Q: The target is the DUF1722 domain-containing protein from Liquorilactobacillus capillatus, and the binder is an 85-residue minibinder.
Target sequence: MNKYWVMARSQSIYEKIKKIATSGQSENEKERTYRSLLAEATQMTPTIVTLRNTYQHVWGYYKKKATMAEKEFYLEELAQLSLKKDRLGPFLAHLAVKYQVQYLLRSRLITDYLTIVDSSTNYFN
Starting binder: MDFEERLEDLLDRFEESEEDSMEKAAIVVQYLLAMIESGNMSIGAVAYAAFMFDEVKDENPNEKFELFDELEEILLEIKEELENQ

Structure prediction before any mutation:
Amino acid sequence: MNKYWVMARSQSIYEKIKKIATSGQSENEKERTYRSLLAEATQMTPTIVTLRNTYQHVWGYYKKKATMAEKEFYLEELAQLSLKKDRLGPFLAHLAVKYQVQYLLRSRLITDYLTIVDSSTNYFN
Amino acid sequence: MDFEERLEDLLDRFEESEEDSMEKAAIVVQYLLAMIESGNMSIGAVAYAAFMFDEVKDENPNEKFELFDELEEILLEIKEELENQ
């Protein structure tokens, strides 16, 4: 599942992918266009703006379940988000495991963080 | 069970609903059926279908339909079968 992974890199590419469905292309051309746009996104690096937008979308899955402490940490880290110290990405991945959000556990954005971070690591130290 | 048969059943069930999310999910199923029937199903086609389905689910995050779970299962099973070819 590549949605949030693409969104974190380029809103423009994400919007182009969304438009494929109504493009009038044949079904085979739609698949090829998708692969080409995904390859283009691979050449791009997340920015603070694209990451913040993406993390806000991911947070939506936890909004009704999260404790007050988790919400306060999310808001603080969202406000302080930097490319050098992104504590929010690993935290959101941890919440996907804690709350067993199956859709996010299959998302490339989340699984990339889980493969980097030891599952025993506590981000609330 | 044959993927085509499962997808045709899902298509019928999605099309019975007047909900916008079900109509959009039907488009995903129609794409998969078209690719299977034409012999053009591929890992790339499954990936694109999964992307379209992700958009449907995000527009309706509170909808917890067994039909959406079944479509997701079919996508994963098709992907696994293609990876074993």
Structures and outcomes alike are computed: nothing is measured in a lab, and each effect is called from how confident a structure prediction model is in the interface.

Q: I wonder if you could help me understand the effect of Gly44→Ser/Pro61→Lys on how well the binder recognises the target. Binder Gly44, on helix 3, only just reaches target Glu31, Tyr34 and Arg35, and binder Pro61, in a loop, has no lasting contact.

A: Recognition is predicted to improve, so both swaps join the parent sequence. Ser44 now hydrogen-bonds to target Glu31 and packs against it, while Lys61 lies against target Tyr61. The likely reason is that two positions with little to offer gain side chains that can reach the target, though the mutant doesn't say which matters more.

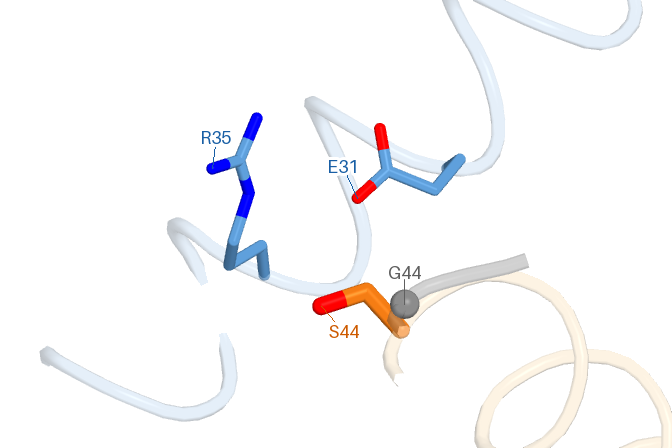
Close-up of Gly44→Ser, with the old side chain in gray, the new one in orange and target Glu31 and Arg35 in blue. The close-ups each come from a single predicted structure, whose polar contacts are dashed; the text counts only contacts that most of the models share.

Q: Gain, loss or no change from Met35→Leu/Phe51→Tyr? Binder Met35, on helix 2, packs on target Glu27 and Asn28. Binder Phe51, on helix 3, sits among target Lys3, Tyr14, Ile17 and Tyr34.

A: A predicted loss, so the parent sequence stays as it was. The model no longer places the binder with any confidence, so there are no new contacts to read. Perhaps the hydroxyl that tyrosine adds is unwelcome where Phe51 packs, but Leu35 could equally be at fault.

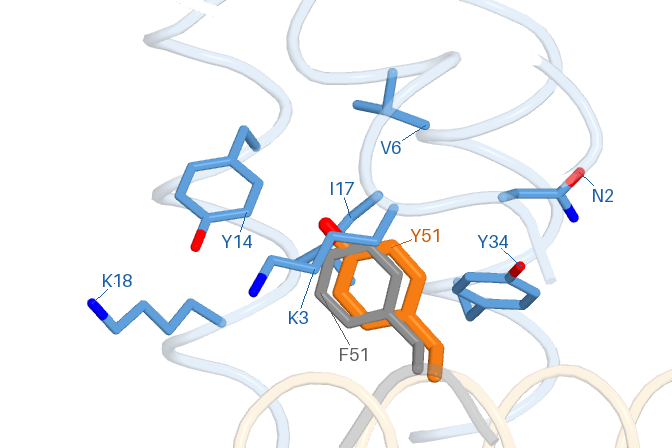
Close-up of Phe51→Tyr, with target Asn2, Lys3, Val6, Tyr14, Ile17, Lys18 and Tyr34.

Q: Quick sanity check on Ala47→Gly/Tyr48→Gln: gain, loss, or wash? Both are on helix 3. Binder Ala47 packs on target Tyr34; binder Tyr48 packs on target Ile20, Lys30 and Tyr34, and its side chain hydrogen-bonds to the backbone of Ala21.

A: Loss, and a large one by prediction; neither swap is kept. The mutant's docking can't be trusted, so its contacts stay unknown. A plausible reason is that glutamine has no aromatic ring to cover the surface Tyr48 covers, though the glycine changes at the same time.

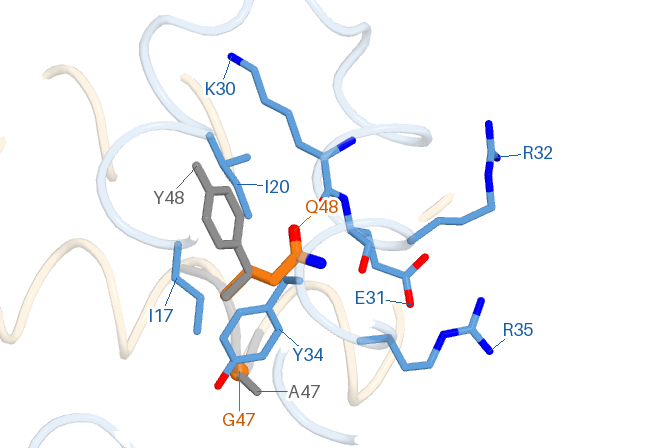
Tyr48→Gln and Ala47→Gly, laid onto the earlier design's pose, near target Ile17, Ile20, Lys30, Glu31, Arg32, Tyr34 and Arg35.

Q: Can the Tyr31→His/Glu55→Ile variant out-bind the parent sequence? Binder Tyr31, on helix 2, packs on target Glu27 and hydrogen-bonds to its backbone. Binder Glu55, on helix 3, has a salt bridge with target Lys3, a hydrogen bond to Tyr14, and packing on both and on Lys18.

A: No, it is predicted to fall short, and the parent sequence stands. His31 still hydrogen-bonds to and packs on Glu27, whereas Ile55 keeps only packing on Tyr14 and Lys18. Elsewhere, binder Asn40 gains a hydrogen bond to target Asn28 and binder Phe51 reaches Val6, but binder Asp54 loses Met1. The likeliest cost is the missing negative charge beside Lys3, though His31 can't be cleared.

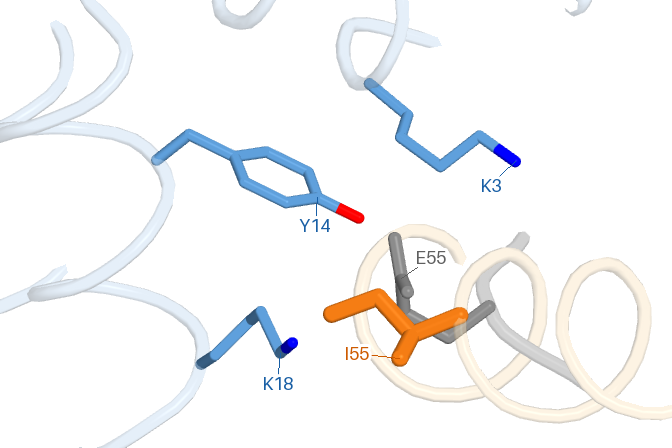
Close-up of Glu55→Ile, with target Lys3, Tyr14 and Lys18.

Q: Would you expect Glu72→Asp/Leu76→Met to destabilise the binder–target complex? Both are on helix 4. Binder Glu72 has a salt bridge with target Arg106, and binder Leu76 only grazes that same arginine.

A: No, complex stability is predicted to stay about the same, and the parent sequence is left unchanged. Asp72 keeps the salt bridge and Met76 makes no more of Arg106 than leucine does. That fits: the charge is preserved, and one greasy side chain replaces another at the edge.

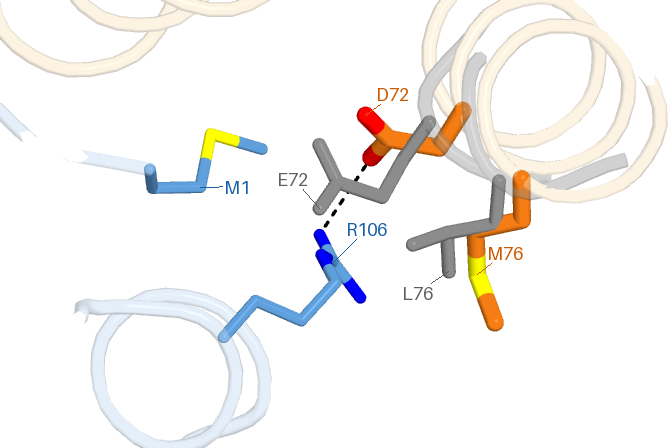
Close-up of Glu72→Asp and Leu76→Met, with target Met1 and Arg106.

Q: Does Asp58→Phe/Lys61→Ser make this binder a weaker binder of the target? Binder Asp58, on helix 3, has a salt bridge with target Lys3 and a hydrogen bond to Tyr4. Binder Lys61, in the loop, packs on target Tyr61.

A: Yes, much weaker by prediction, so Asp58 and Lys61 both remain. No reliable placement emerges for this mutant. Phenylalanine can't pair with the positive charge of Lys3, which is a likely reason, but the lysine is lost too.

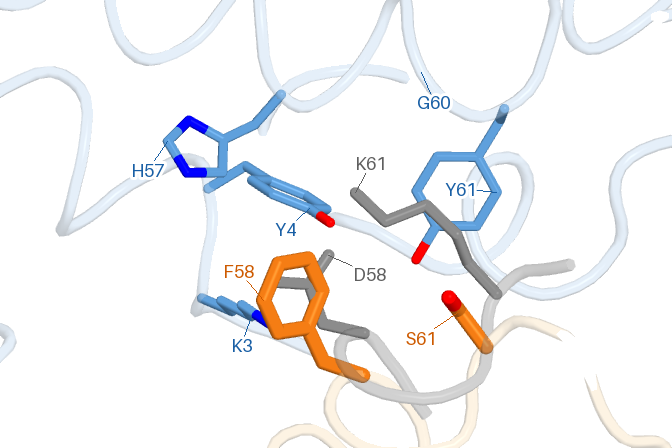
Close-up of Asp58→Phe and Lys61→Ser, with target Lys3, Tyr4, His57, Gly60 and Tyr61.

Q: I wonder if you could help me understand the effect of Asp54→Phe/Asp58→Leu on how well the binder recognises the target. Binder Asp54, a helical turn before Asp58, packs on target Met1, Lys3 and Tyr103. Asp58 is as before, bonded to Lys3 and Tyr4.

A: Recognition is predicted to suffer badly, and the parent sequence keeps both acids. Again the model can't settle on a pose. Two negative charges disappear next to a lysine, which probably hurts, but the pair can't be separated here.

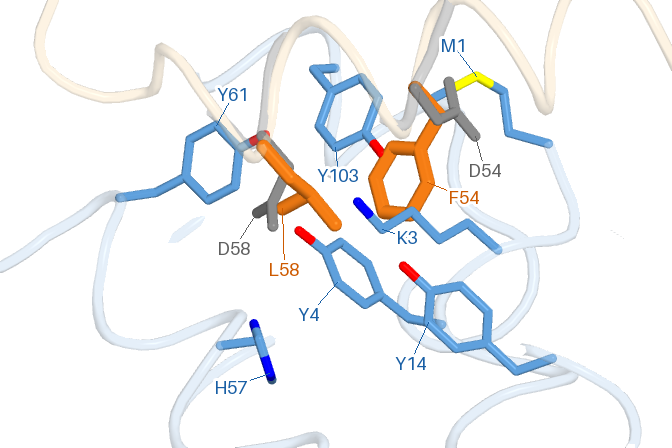
Asp54→Phe and Asp58→Leu, laid onto the earlier design's pose, near target Met1, Lys3, Tyr4, Tyr14, His57, Tyr61 and Tyr103.

Q: Gain, loss or no change from Met35→Phe/Ser42→Ala? Binder Met35 packs on target Glu27 and Asn28, while binder Ser42, in the loop before helix 3, is only marginally in touch with Glu31.

A: A large predicted loss; neither swap is adopted. The interface isn't confidently modelled, so what Phe35 or Ala42 would touch is unclear. The old contacts look too modest to explain a drop of this size.

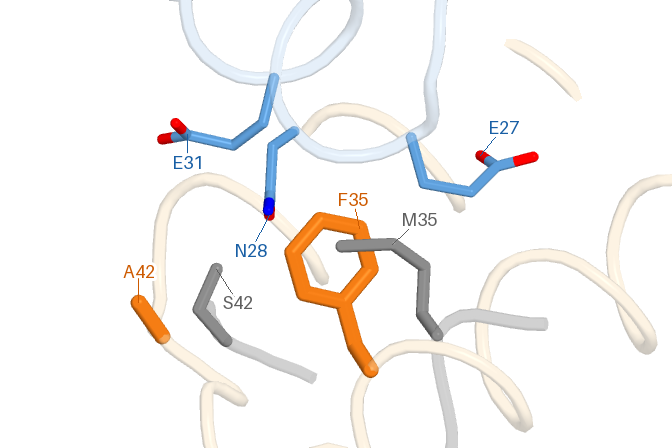
Close-up of Met35→Phe and Ser42→Ala, with target Glu27, Asn28 and Glu31.

Q: Quick sanity check on Met35→Phe/Ala47→Gly: gain, loss, or wash? Binder Met35 has the same Glu27 and Asn28 contacts, and binder Ala47 packs on target Tyr34.

A: Loss, by prediction, and the parent sequence carries on unaltered. This mutant also lacks a dependable pose. Phe35 has now appeared in two losing pairs, which counts against it without proving the case, and the contacts offer no clear reason.

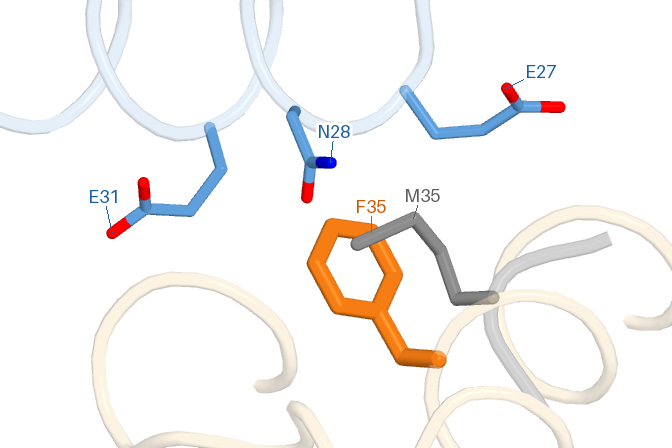
Close-up of Met35→Phe, with target Glu27, Asn28 and Glu31.

Q: Can the Ala47→Gly/Lys57→Tyr variant out-bind the parent sequence? Ala47 packs on target Tyr34, and binder Lys57, further along helix 3, packs on target Tyr103.

A: Yes, it is predicted to, and both swaps are carried forward. Gly47 hardly meets Tyr34 any more, while Tyr57 still packs on Tyr103. An aromatic ring facing a tyrosine is probably the helpful part, but no mutant tests it alone. At the least, Gly47 is tolerated in this company.

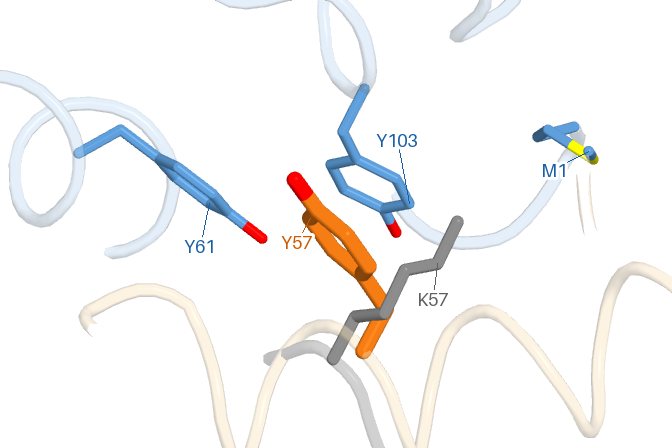
Close-up of Lys57→Tyr, with target Met1, Tyr61 and Tyr103.

Q: Would you expect Met35→Lys/Ser44→Gly to destabilise the binder–target complex? Binder Met35 packs on target Glu27, and binder Ser44 packs on Glu31 and Arg35.

A: Yes, the complex is likely destabilised, and strongly, according to the prediction. Met35 and Ser44 stay. The binder's position becomes uncertain, so the new contacts can't be read. A lysine near Glu27 might look favourable on charge alone, so the contacts leave this result largely unexplained.

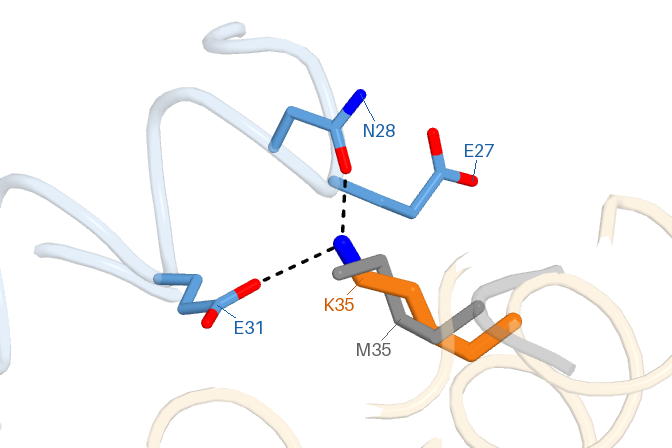
Close-up of Met35→Lys, with target Glu27, Asn28 and Glu31.

Q: Does Glu72→Asp/Leu76→Tyr make this binder a weaker binder of the target? Binder Glu72 packs on target Met1 and Arg106 and has a salt bridge with Arg106; binder Leu76 packs on Arg106.

A: No, a stronger one by prediction, and both swaps enter the parent sequence. Asp72 keeps the salt bridge and now packs on Tyr103, and Tyr76 packs on Arg106. Nearby, binder Phe51 reaches Val6, Asp54 hydrogen-bonds to the backbone of Met1, and Tyr57 meets Tyr61. Since Asp72 with Met76 made little difference earlier, the larger aromatic Tyr76 is the likelier source of the gain, although the parent sequence has changed since then.

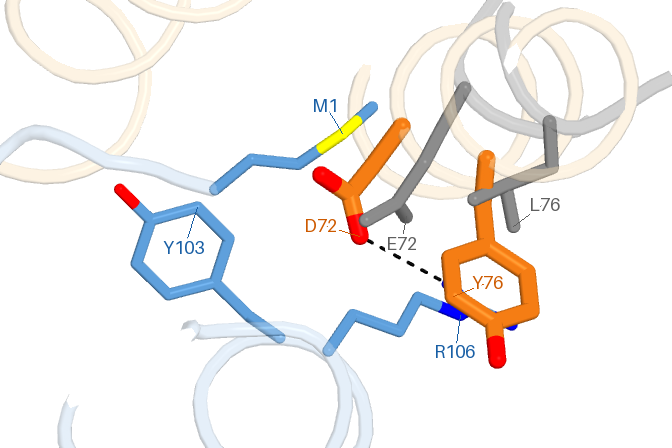
Close-up of Glu72→Asp and Leu76→Tyr, with target Met1, Tyr103 and Arg106.

Q: I wonder if you could help me understand the effect of Ser44→Asp/Asp54→Ser on how well the binder recognises the target. Binder Ser44 packs on target Glu31 and Arg35. Binder Asp54 hydrogen-bonds to the backbone of Met1 and Lys3 and to Tyr103, and packs on Lys3 and Tyr103.

A: Recognition is predicted to improve, and both swaps are kept. Asp44 still packs on Glu31 and Arg35, despite sitting near the like charge of Glu31. Ser54 packs on Met1, Lys3 and Tyr103 without the old hydrogen bonds. Binder Ser42 now hydrogen-bonds to Glu31 and Asp58 to Tyr103, while binder Lys79 drops Met1. Perhaps Arg35 offsets the charge clash at Asp44, but the contacts don't settle which swap helps.

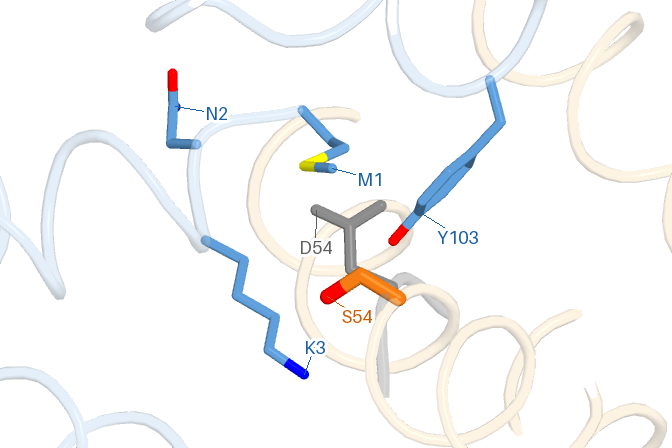
Close-up of Asp54→Ser, with target Met1, Asn2, Lys3 and Tyr103.

Q: Gain, loss or no change from Tyr48→Leu/Glu55→Pro? Binder Tyr48 packs on target Ile20, Lys30 and Tyr34 and hydrogen-bonds to the backbone of Ala21. Binder Glu55 has its salt bridge with Lys3 and hydrogen bond to Tyr14.

A: A large predicted loss, so the parent sequence holds. Leu48 keeps the packing but not the hydrogen bond, and Pro55 has no stable contact at all. Small gains by binder Asp44, Met52 and Lys79 sit beside lost contacts at Ser54 and Tyr57. Proline tends to disrupt a helix and carries no charge for Lys3, so it is a strong suspect, with Leu48 a possible accomplice.

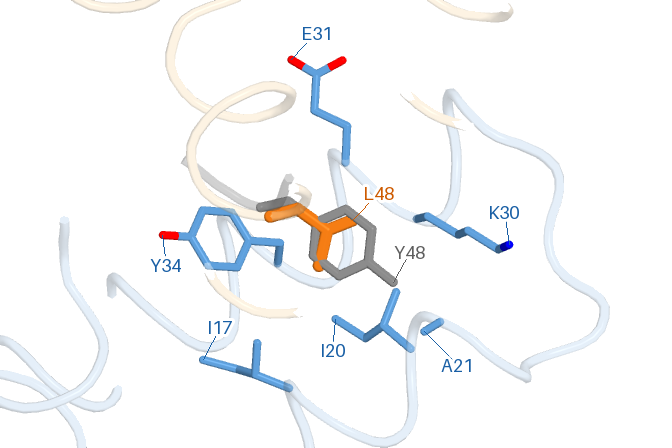
Close-up of Tyr48→Leu, with target Ile17, Ile20, Ala21, Lys30, Glu31 and Tyr34.

Q: Quick sanity check on Asn40→Ser/Asp58→Met: gain, loss, or wash? Binder Asn40, in the loop after helix 2, packs on target Asn28. Binder Asp58 has its salt bridge with Lys3, hydrogen bonds to Tyr4, Tyr61 and Tyr103, and packing on Tyr103.

A: Loss, again a large one in the prediction, and neither swap is kept. Ser40 scarcely meets Asn28, and Met58 merely packs on Lys3. Binder Ser54 gains a hydrogen bond from its backbone to Lys3 but leaves Met1, and Glu55 no longer packs on Lys3 or Tyr14. Methionine can't replace the charge and hydrogen bonds of Asp58, which probably accounts for much of this.

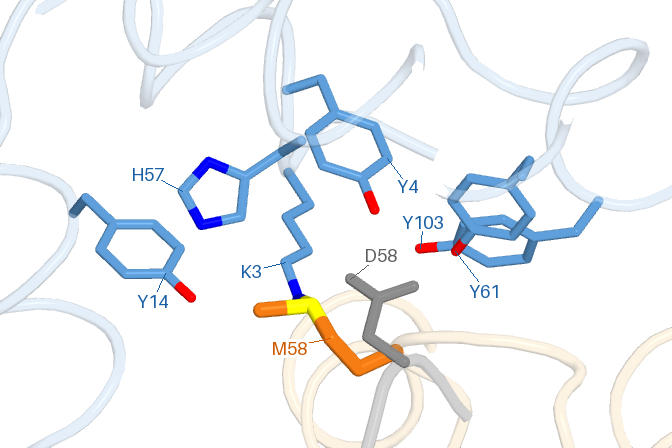
Close-up of Asp58→Met, with target Lys3, Tyr4, Tyr14, His57, Tyr61 and Tyr103.

Q: Can the Asp72→Pro/Tyr76→Met variant out-bind the parent sequence? On helix 4, binder Asp72 packs on target Tyr103 and has a salt bridge with Arg106, and binder Tyr76 packs on Arg106.

A: No, it is predicted to fall far short, and the parent sequence is unchanged. Pro72 packs on Arg106 without a salt bridge, and Met76 finds no firm contact. Binder Met35 picks up Asn28, but Lys61 loses Gly60. Losing the acid opposite Arg106 is a likely cause, with the loss of Tyr76 possibly adding to it.

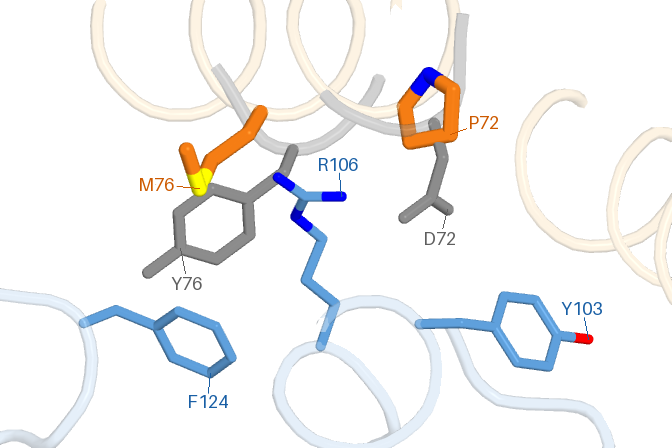
Close-up of Asp72→Pro and Tyr76→Met, with target Tyr103, Arg106 and Phe124.

Q: Which sequence is the overall best, and how does it compare with the start?

A: It is the parent sequence as it now stands, carrying Gly44→Asp (by way of serine), Ala47→Gly, Asp54→Ser, Lys57→Tyr, Pro61→Lys, Glu72→Asp and Leu76→Tyr. It is predicted to be far better than the start, with a confidently modelled interface.
Best binder: MDFEERLEDLLDRFEESEEDSMEKAAIVVQYLLAMIESGNMSIDAVGYAAFMFSEVYDENKNEKFELFDELDEILYEIKEELENQ

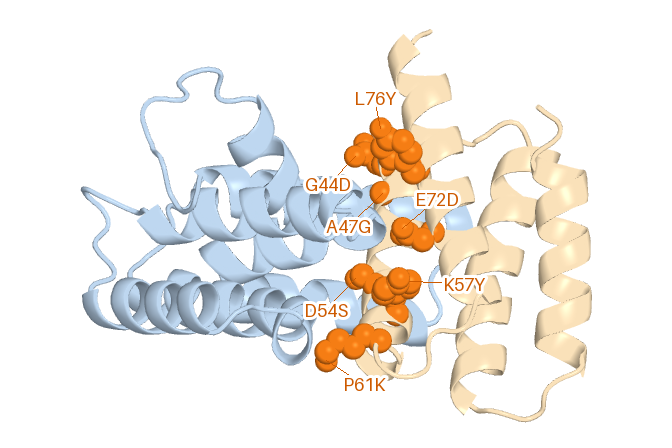
The whole complex, with the target in pale blue, the binder in pale orange, and the side chains that differ from the start as orange spheres.

Q: So what does this target want from a binder?

A: The predictions favor helix 3 as the core of the interface. Position 58 wants an acid for target Lys3 and the tyrosines around it: Phe, Leu and Met all lose there, though each comes with a second swap. Position 55 also favors an acid, for Lys3 and Tyr14, with Ile and Pro both in losing pairs. Position 48 favors tyrosine, which combines packing with a hydrogen bond to the backbone of Ala21; Gln and Leu do worse in company. Phe51 is best left alone, on the evidence of one paired swap.

Around that core, aromatic side chains suit positions 57 and 76, near target Tyr103 and Arg106, and an acid suits position 72, facing Arg106. Position 44 does better with Ser or Asp than with Gly, and Lys61 is worth keeping, again with partners involved each time. Position 54 accepts a small serine, while phenylalanine sits in a losing pair. Met35 should stay: Leu, Phe and Lys all accompany losses, for reasons the contacts don't reveal.

What to avoid, then, is greasy replacements for the acids facing Lys3, and proline within the helices that make contact. Whether the best design really binds remains unknown until someone tests it.